Student: The target is pyrimidine/purine nucleoside phosphorylase from Clostridioides difficile: MSEFKNVTAVKKANVYFDGKVSSRVIILPNGERKTLGLMLPGEYTFSTREEEIMEMLAGSMDVKLPGSNEFVTYKEGQKFNVPSDSSFDLKVNEVVDYCCSYIAD

The starting design is a 78-residue minibinder: RTTITVADARQRVRFRPRDIYLLMYRKAASPDEPSYIVFNFIDRRGEGQAATFAYPRAADFERASDETFAALREFYNQ

A model of the two together, with the target as the first chain:
Amino acid sequence: MSEFKNVTAVKKANVYFDGKVSSRVIILPNGERKTLGLMLPGEYTFSTREEEIMEMLAGSMDVKLPGSNEFVTYKEGQKFNVPSDSSFDLKVNEVVDYCCSYIAD
Amino acid sequence: RTTITVADARQRVRFRPRDIYLLMYRKAASPDEPSYIVFNFIDRRGEGQAATFAYPRAADFERASDETFAALREFYNQ
């Protein structure tokens, strides 16, 4: 079981779509920001200002990244990158547990 | 100066693309449910806020999402 040690945890989570998507911010000792959360089944599109690294902690989903015409399945233990100022499509097939890292320009 | 006007049956809001840091779209799971767009933005006080727009009709959702995406693409491709 993986863990983060000595982090600041923001108490109030971000909750969207009546609880179907949630995220909780943590700040690592080096100042790096990550979010931990859940995504319930559904079809989503996210557009982000910052570059992201999405890590699958549990569950599976199909992802279509910028510049691709195909959905690729990601599941527990896999990661993918999303470029800054871009959009990506998700088909969430089961409850997904995730960690997202943000890279500022 | 580019702005985005976003509207649904309940509200009409104007955003500057520079203030939007995350957009989240959830497509309806069935014809009986709306699709949603959530704008995560920085308000005038520098605080993060969210505005949620609901679209019971698929055509309205597609139009709103297409217009929003086009406006953001124009801003990012300066």

How does it sit on the target?

Tutor: All structures and binding effects here come from computation, not measurement. The binder's third strand pairs with a target strand: binder Tyr21, Leu23, Tyr25 and Lys27 make backbone hydrogen bonds with target Arg49, Ser47, Thr45 and Glu43, respectively. Alongside, binder Met24 and Val38 rest against target Tyr16 and Phe17.

Student: Is the Arg26Gly variant predicted to bind less or more tightly than the start?

Tutor: Far less tightly. Arg26, on the binder's third strand, lies against target Phe17, Lys20 and Tyr44, and hydrogen-bonds to Tyr44 and the Pro41 backbone. With glycine, no reliable binding arrangement emerges, perhaps because those contacts vanish and the strand becomes more flexible.

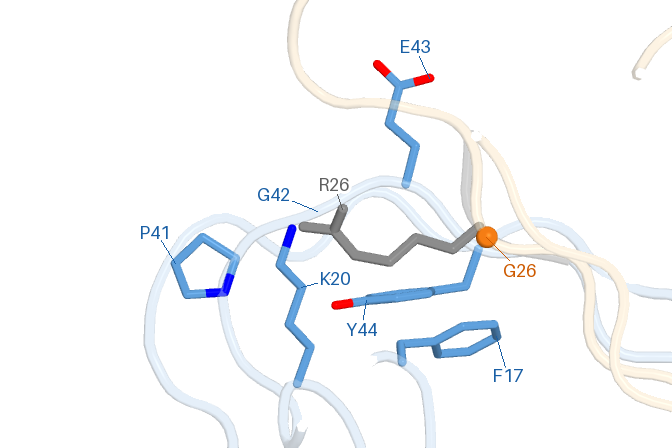
Arg26Gly is shown with the old side chain gray, the new residue orange, and target Phe17, Lys20 and Pro41 through Tyr44 blue. Each close-up shows one of several predicted models, with close polar atoms joined by dashes; the text counts only contacts that most of the models share.

Student: Does Leu23Asn leave the starting design's predicted affinity intact?

Tutor: No, it drops sharply. Binder Leu23 pairs with the backbone of target Ser47 and leans on that residue, whereas the asparagine variant cannot be placed with confidence. Asparagine is generally a poor strand former, which may undermine the pairing.

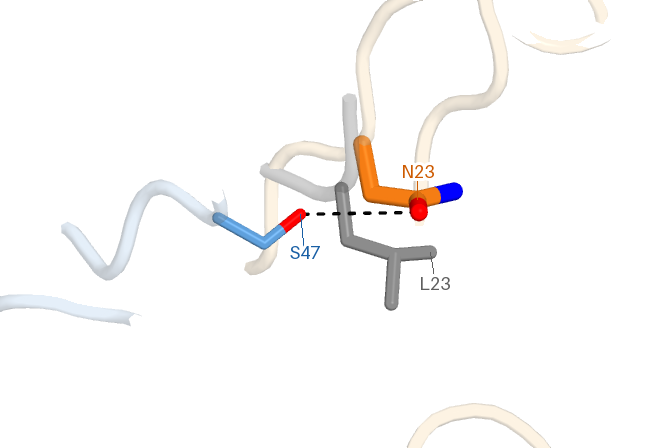
Leu23Asn is shown beside target Ser47.

Student: True or false: Arg26Gly together with Gly48Arg would boost predicted affinity over the start.

Tutor: True, it goes up, making this the best design so far. Binder Gly26 only grazes target Phe17, Glu43 and Tyr44. Position 48, on the binder's fifth strand, goes from no lasting contact to lying against target Arg33. Binder Glu33 gains a salt bridge to target Lys20 and binder Tyr36 a hydrogen bond to target Asp18, while binder Met24 leaves target Val21. Since Arg26Gly alone does badly, Gly48Arg makes the difference, though bringing two positive charges together hardly explains why.

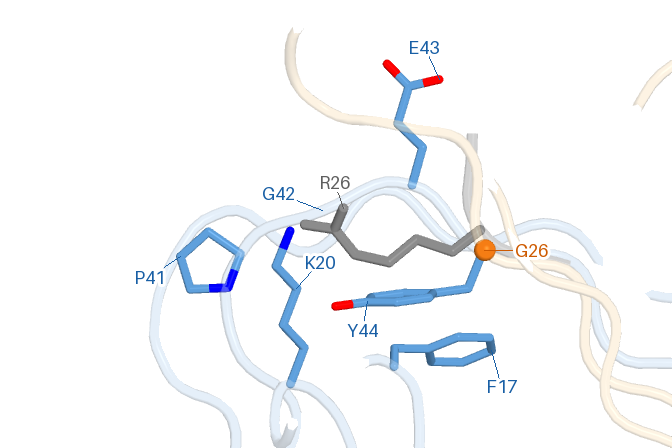
Arg26Gly, from the paired substitutions, is shown with target Phe17, Lys20 and Pro41 through Tyr44.

Student: Starting from that pair, could Gly26Tyr with Arg48Asp strengthen binding?

Tutor: No, predicted binding weakens, so Gly26 and Arg48 stay. Binder Tyr26 reaches target Phe17, Lys20 and Tyr44, but binder Asp48 gives up target Arg33 and merely brushes Asn14. Among other shifts along the strand, binder Tyr21 loses its backbone pairing with target Arg49. Neither substitution can be blamed separately.

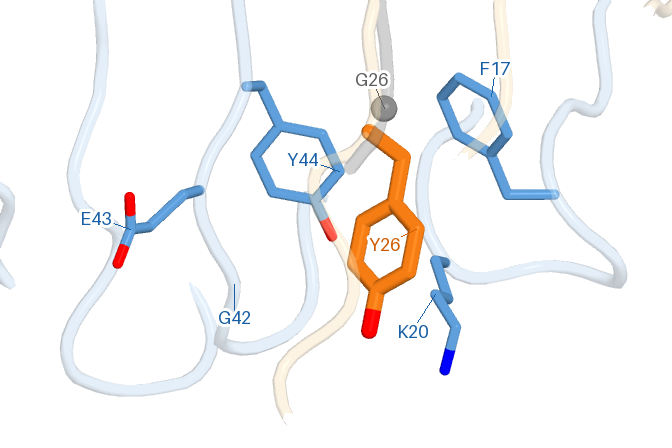
Gly26Tyr is shown with target Phe17, Lys20, Gly42, Glu43 and Tyr44.

Student: Is Met24Lys expected to bind less or more tightly than the best design so far?

Tutor: Much less tightly. Met24, on the binder's pairing strand, nestles among target Tyr16, Phe17 and Phe46. With lysine there is no convincing complex, probably because burying a charge in that aromatic patch is costly.

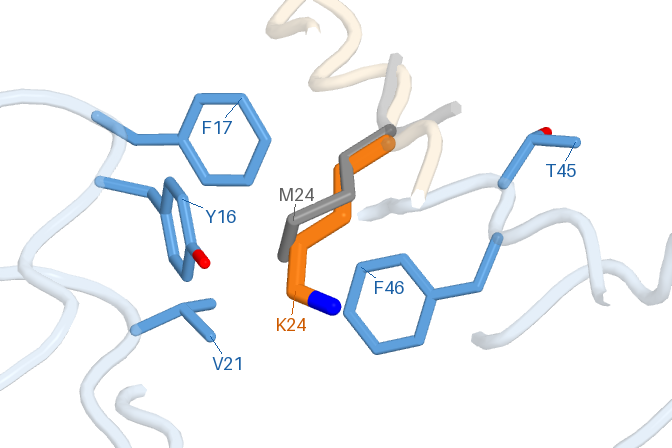
Met24Lys is shown with target Tyr16, Phe17, Val21, Thr45 and Phe46.

Student: Does Tyr21Asp preserve the computed affinity?

Tutor: No, it falls steeply. Binder Asp21 keeps tyrosine's backbone bond to target Arg49 but puts a negative charge near target Glu50. Binder Ile20 and Lys27, at opposite ends of the strand, lose their hydrogen bonds to target Arg49 and Glu43. Repulsion may contribute, as may losing the ring.

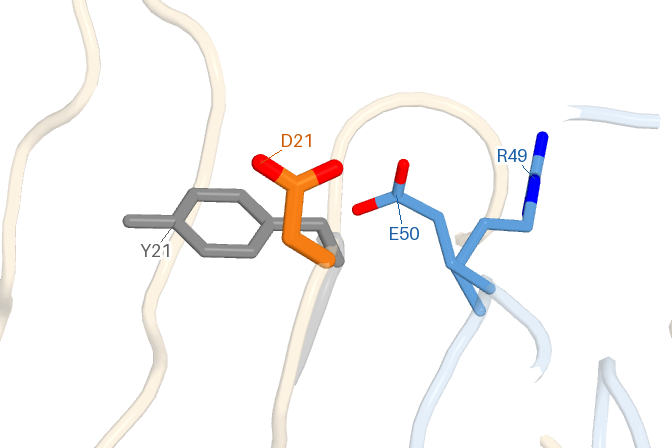
Tyr21Asp is shown beside target Arg49 and Glu50.

Student: True or false: Leu23Ser would raise the modelled affinity.

Tutor: False; it stays about level, and Leu23 is kept. Serine preserves the backbone pairing with target Ser47. Binder Pro17 and Ile20 lose hydrogen bonds to target Arg49, while binder Tyr21 and Leu22 settle against target Arg49 and Phe46, respectively. These shifts may cancel, and leucine's bulk appears dispensable.

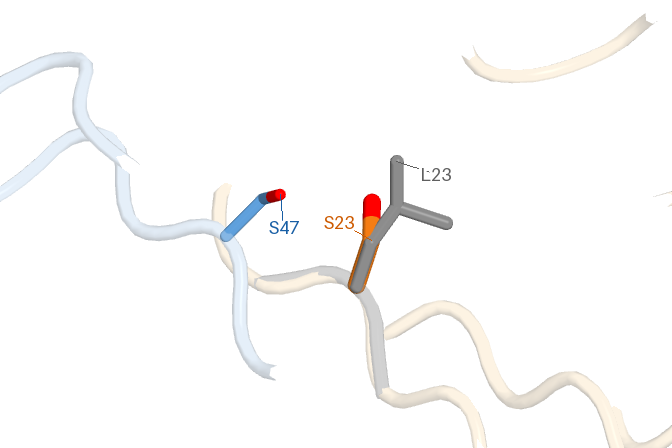
Leu23Ser is shown beside target Ser47.

Student: Could Tyr21Arg tighten binding?

Tutor: No, predicted binding is far weaker. The backbone bond to target Arg49 survives, but binder Arg21 now presses against that like-charged residue. Binder Ile20 and Lys27 again lose their hydrogen bonds, although binder Arg48 gains a salt bridge to target Glu50. Neither charge seems to replace tyrosine.

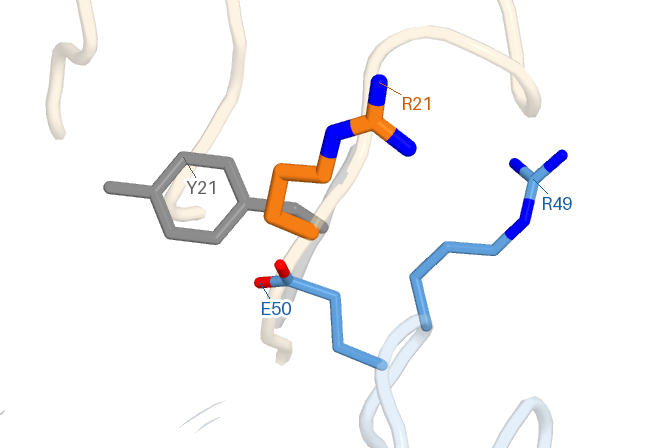
Tyr21Arg is shown with target Arg49 and Glu50.

Student: Does Glu33Leu leave predicted affinity intact?

Tutor: Yes, it is about the same, and Glu33 stays. Leucine in this binder loop loses the salt bridge to target Lys20 and finds no stable partner, while binder Met24 regains target Val21. The bridge seems to add little, as is common for charges exposed to water.

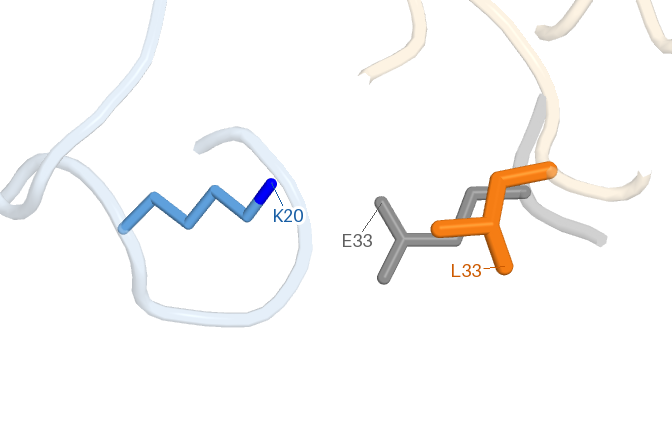
Glu33Leu is shown with target Lys20.

Student: Should we expect the Tyr21Ile variant to bind less or more tightly?

Tutor: Far less tightly, by prediction. Where tyrosine pairs with target Arg49, isoleucine yields no dependable placement of the binder. Isoleucine is uncharged and suits strands, so repulsion cannot explain every loss at this position. The aromatic ring may support the local structure, though its backbone contact does not show how.

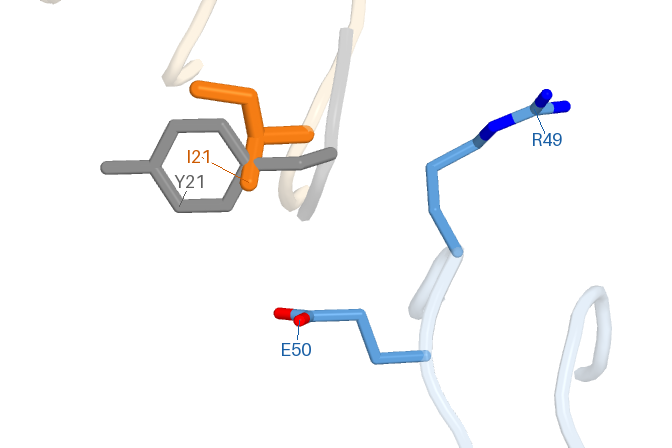
Tyr21Ile is shown near target Arg49 and Glu50.

Student: Does computed affinity hold with Ala50Met?

Tutor: No, it drops. Ala50, on the binder's fifth strand, hardly reaches target Tyr16, whereas methionine lies against it. Binder Met24 and Phe69 also gain contact with target Val21 and Ser87, but binder Tyr76 loses its hydrogen bond and packing with target Arg49. The added bulk may shift the binder unfavorably.

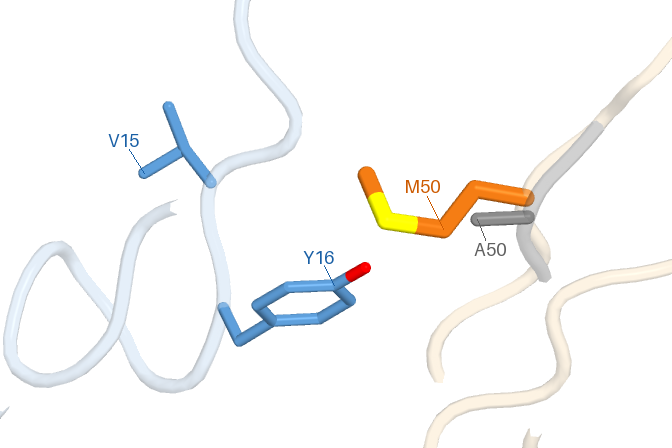
Ala50Met is shown with target Val15 and Tyr16.

Student: True or false: Tyr36Lys would boost predicted affinity.

Tutor: True, slightly, and Lys36 is carried forward. Tyrosine, on the binder's fourth strand, touches target Phe17 and hydrogen-bonds to Asp18. Lysine still lies against Phe17 and forms a salt bridge with Asp18. A hydrocarbon stem with a positive tip plausibly suits an aromatic ring beside an acid.

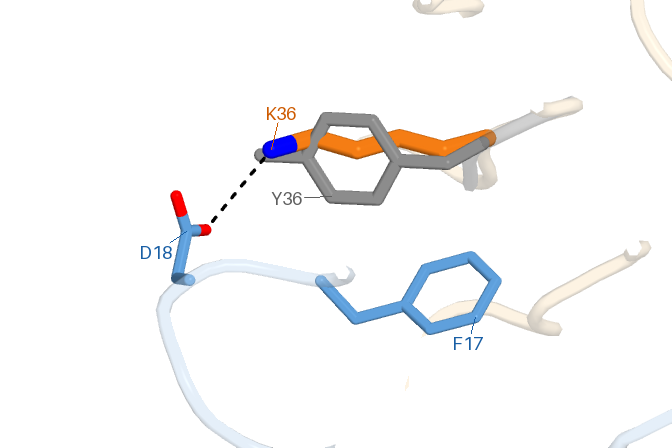
Tyr36Lys is shown with target Phe17 and Asp18.

Student: Could Val38Trp strengthen binding?

Tutor: No, modelled binding is much weaker. Val38, also on the binder's fourth strand, fits against target Tyr16 and Phe17. Tryptophan leaves no trustworthy bound structure, suggesting that its large ring has too little room.

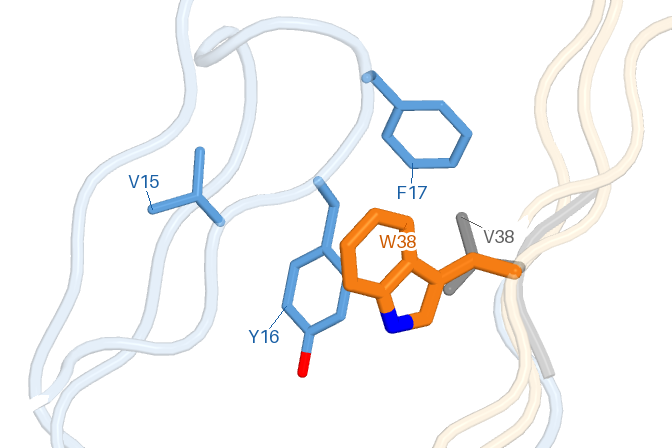
Val38Trp is shown with target Val15, Tyr16 and Phe17.

Student: Is a variant combining Ala29Gln, Lys36Gln and Tyr76Ala predicted to bind less or more tightly?

Tutor: More tightly, and it becomes the best design so far. In a binder loop, Gln29 rests on target Gly42, where alanine only skims target Lys20. Binder Gln36 keeps target Phe17 and trades the salt bridge with Asp18 for a hydrogen bond. On the binder's helix, Ala76 gives up tyrosine's contacts with target Arg49 and Asp85. Binder Lys27 also settles against target Glu43. No single substitution can take the credit.

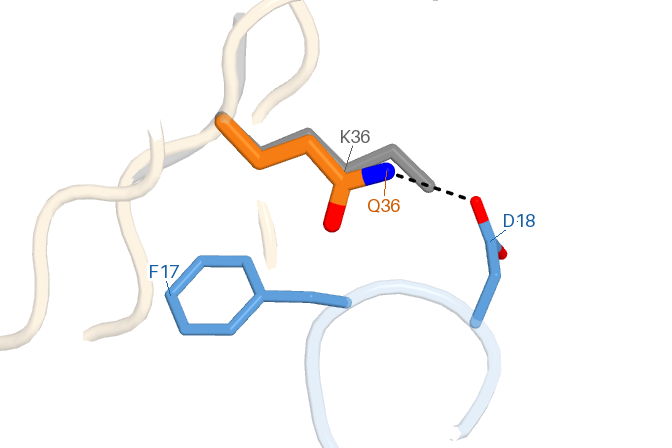
Lys36Gln is shown with target Phe17 and Asp18.

Student: Does Leu23Val leave that design's predicted affinity unchanged?

Tutor: No, it rises greatly, and valine is kept. The backbone pairing with target Ser47 persists, and binder Tyr25 now touches and hydrogen-bonds to that serine. Binder Met24 regains target Val21, though binder Arg18 and Gln36 lose hydrogen bonds to target Arg49 and Asp18. Valine, branched close to the backbone, strongly favors strands and may steady this one. That would fit asparagine doing badly and serine matching leucine, although those variants have different backgrounds.

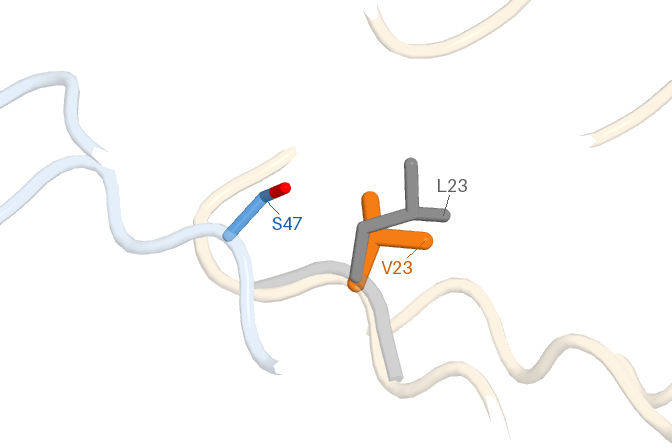
Leu23Val is shown beside target Ser47.

Student: Which design is best overall?

Tutor: That last variant, predicted to bind far better than the start, with a confidently modelled interface. It carries Leu23Val, Arg26Gly, Ala29Gln, Tyr36Gln, Gly48Arg and Tyr76Ala: RTTITVADARQRVRFRPRDIYLVMYGKAQSPDEPSQIVFNFIDRRGERQAATFAYPRAADFERASDETFAALREFANQ

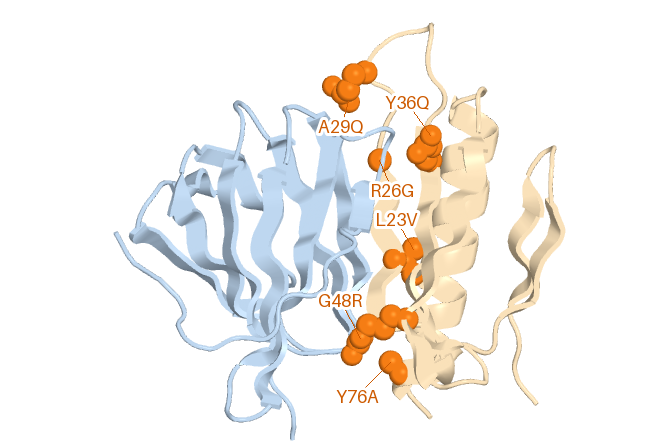
The final complex is shown with the target pale blue, the binder pale orange, and side chains that differ from the start as orange spheres.

Student: What does this target want from a binder?

Tutor: The predictions favor a strand paired with target Glu43, Thr45, Ser47 and Arg49, with tyrosine at binder position 21 and strand-forming valine at 23. They also favor moderately sized hydrophobic side chains, binder Met24 and Val38, against target Tyr16 and Phe17. Binder position 36 accepts a long side chain with a polar tip, while the Glu33 salt bridge appears optional. Binder Gly26 is favored only in company with Arg48.

On the binder, the predictions argue against aspartate, arginine or isoleucine at 21, asparagine at 23, a buried charge at 24, and extra bulk at 38 or 50.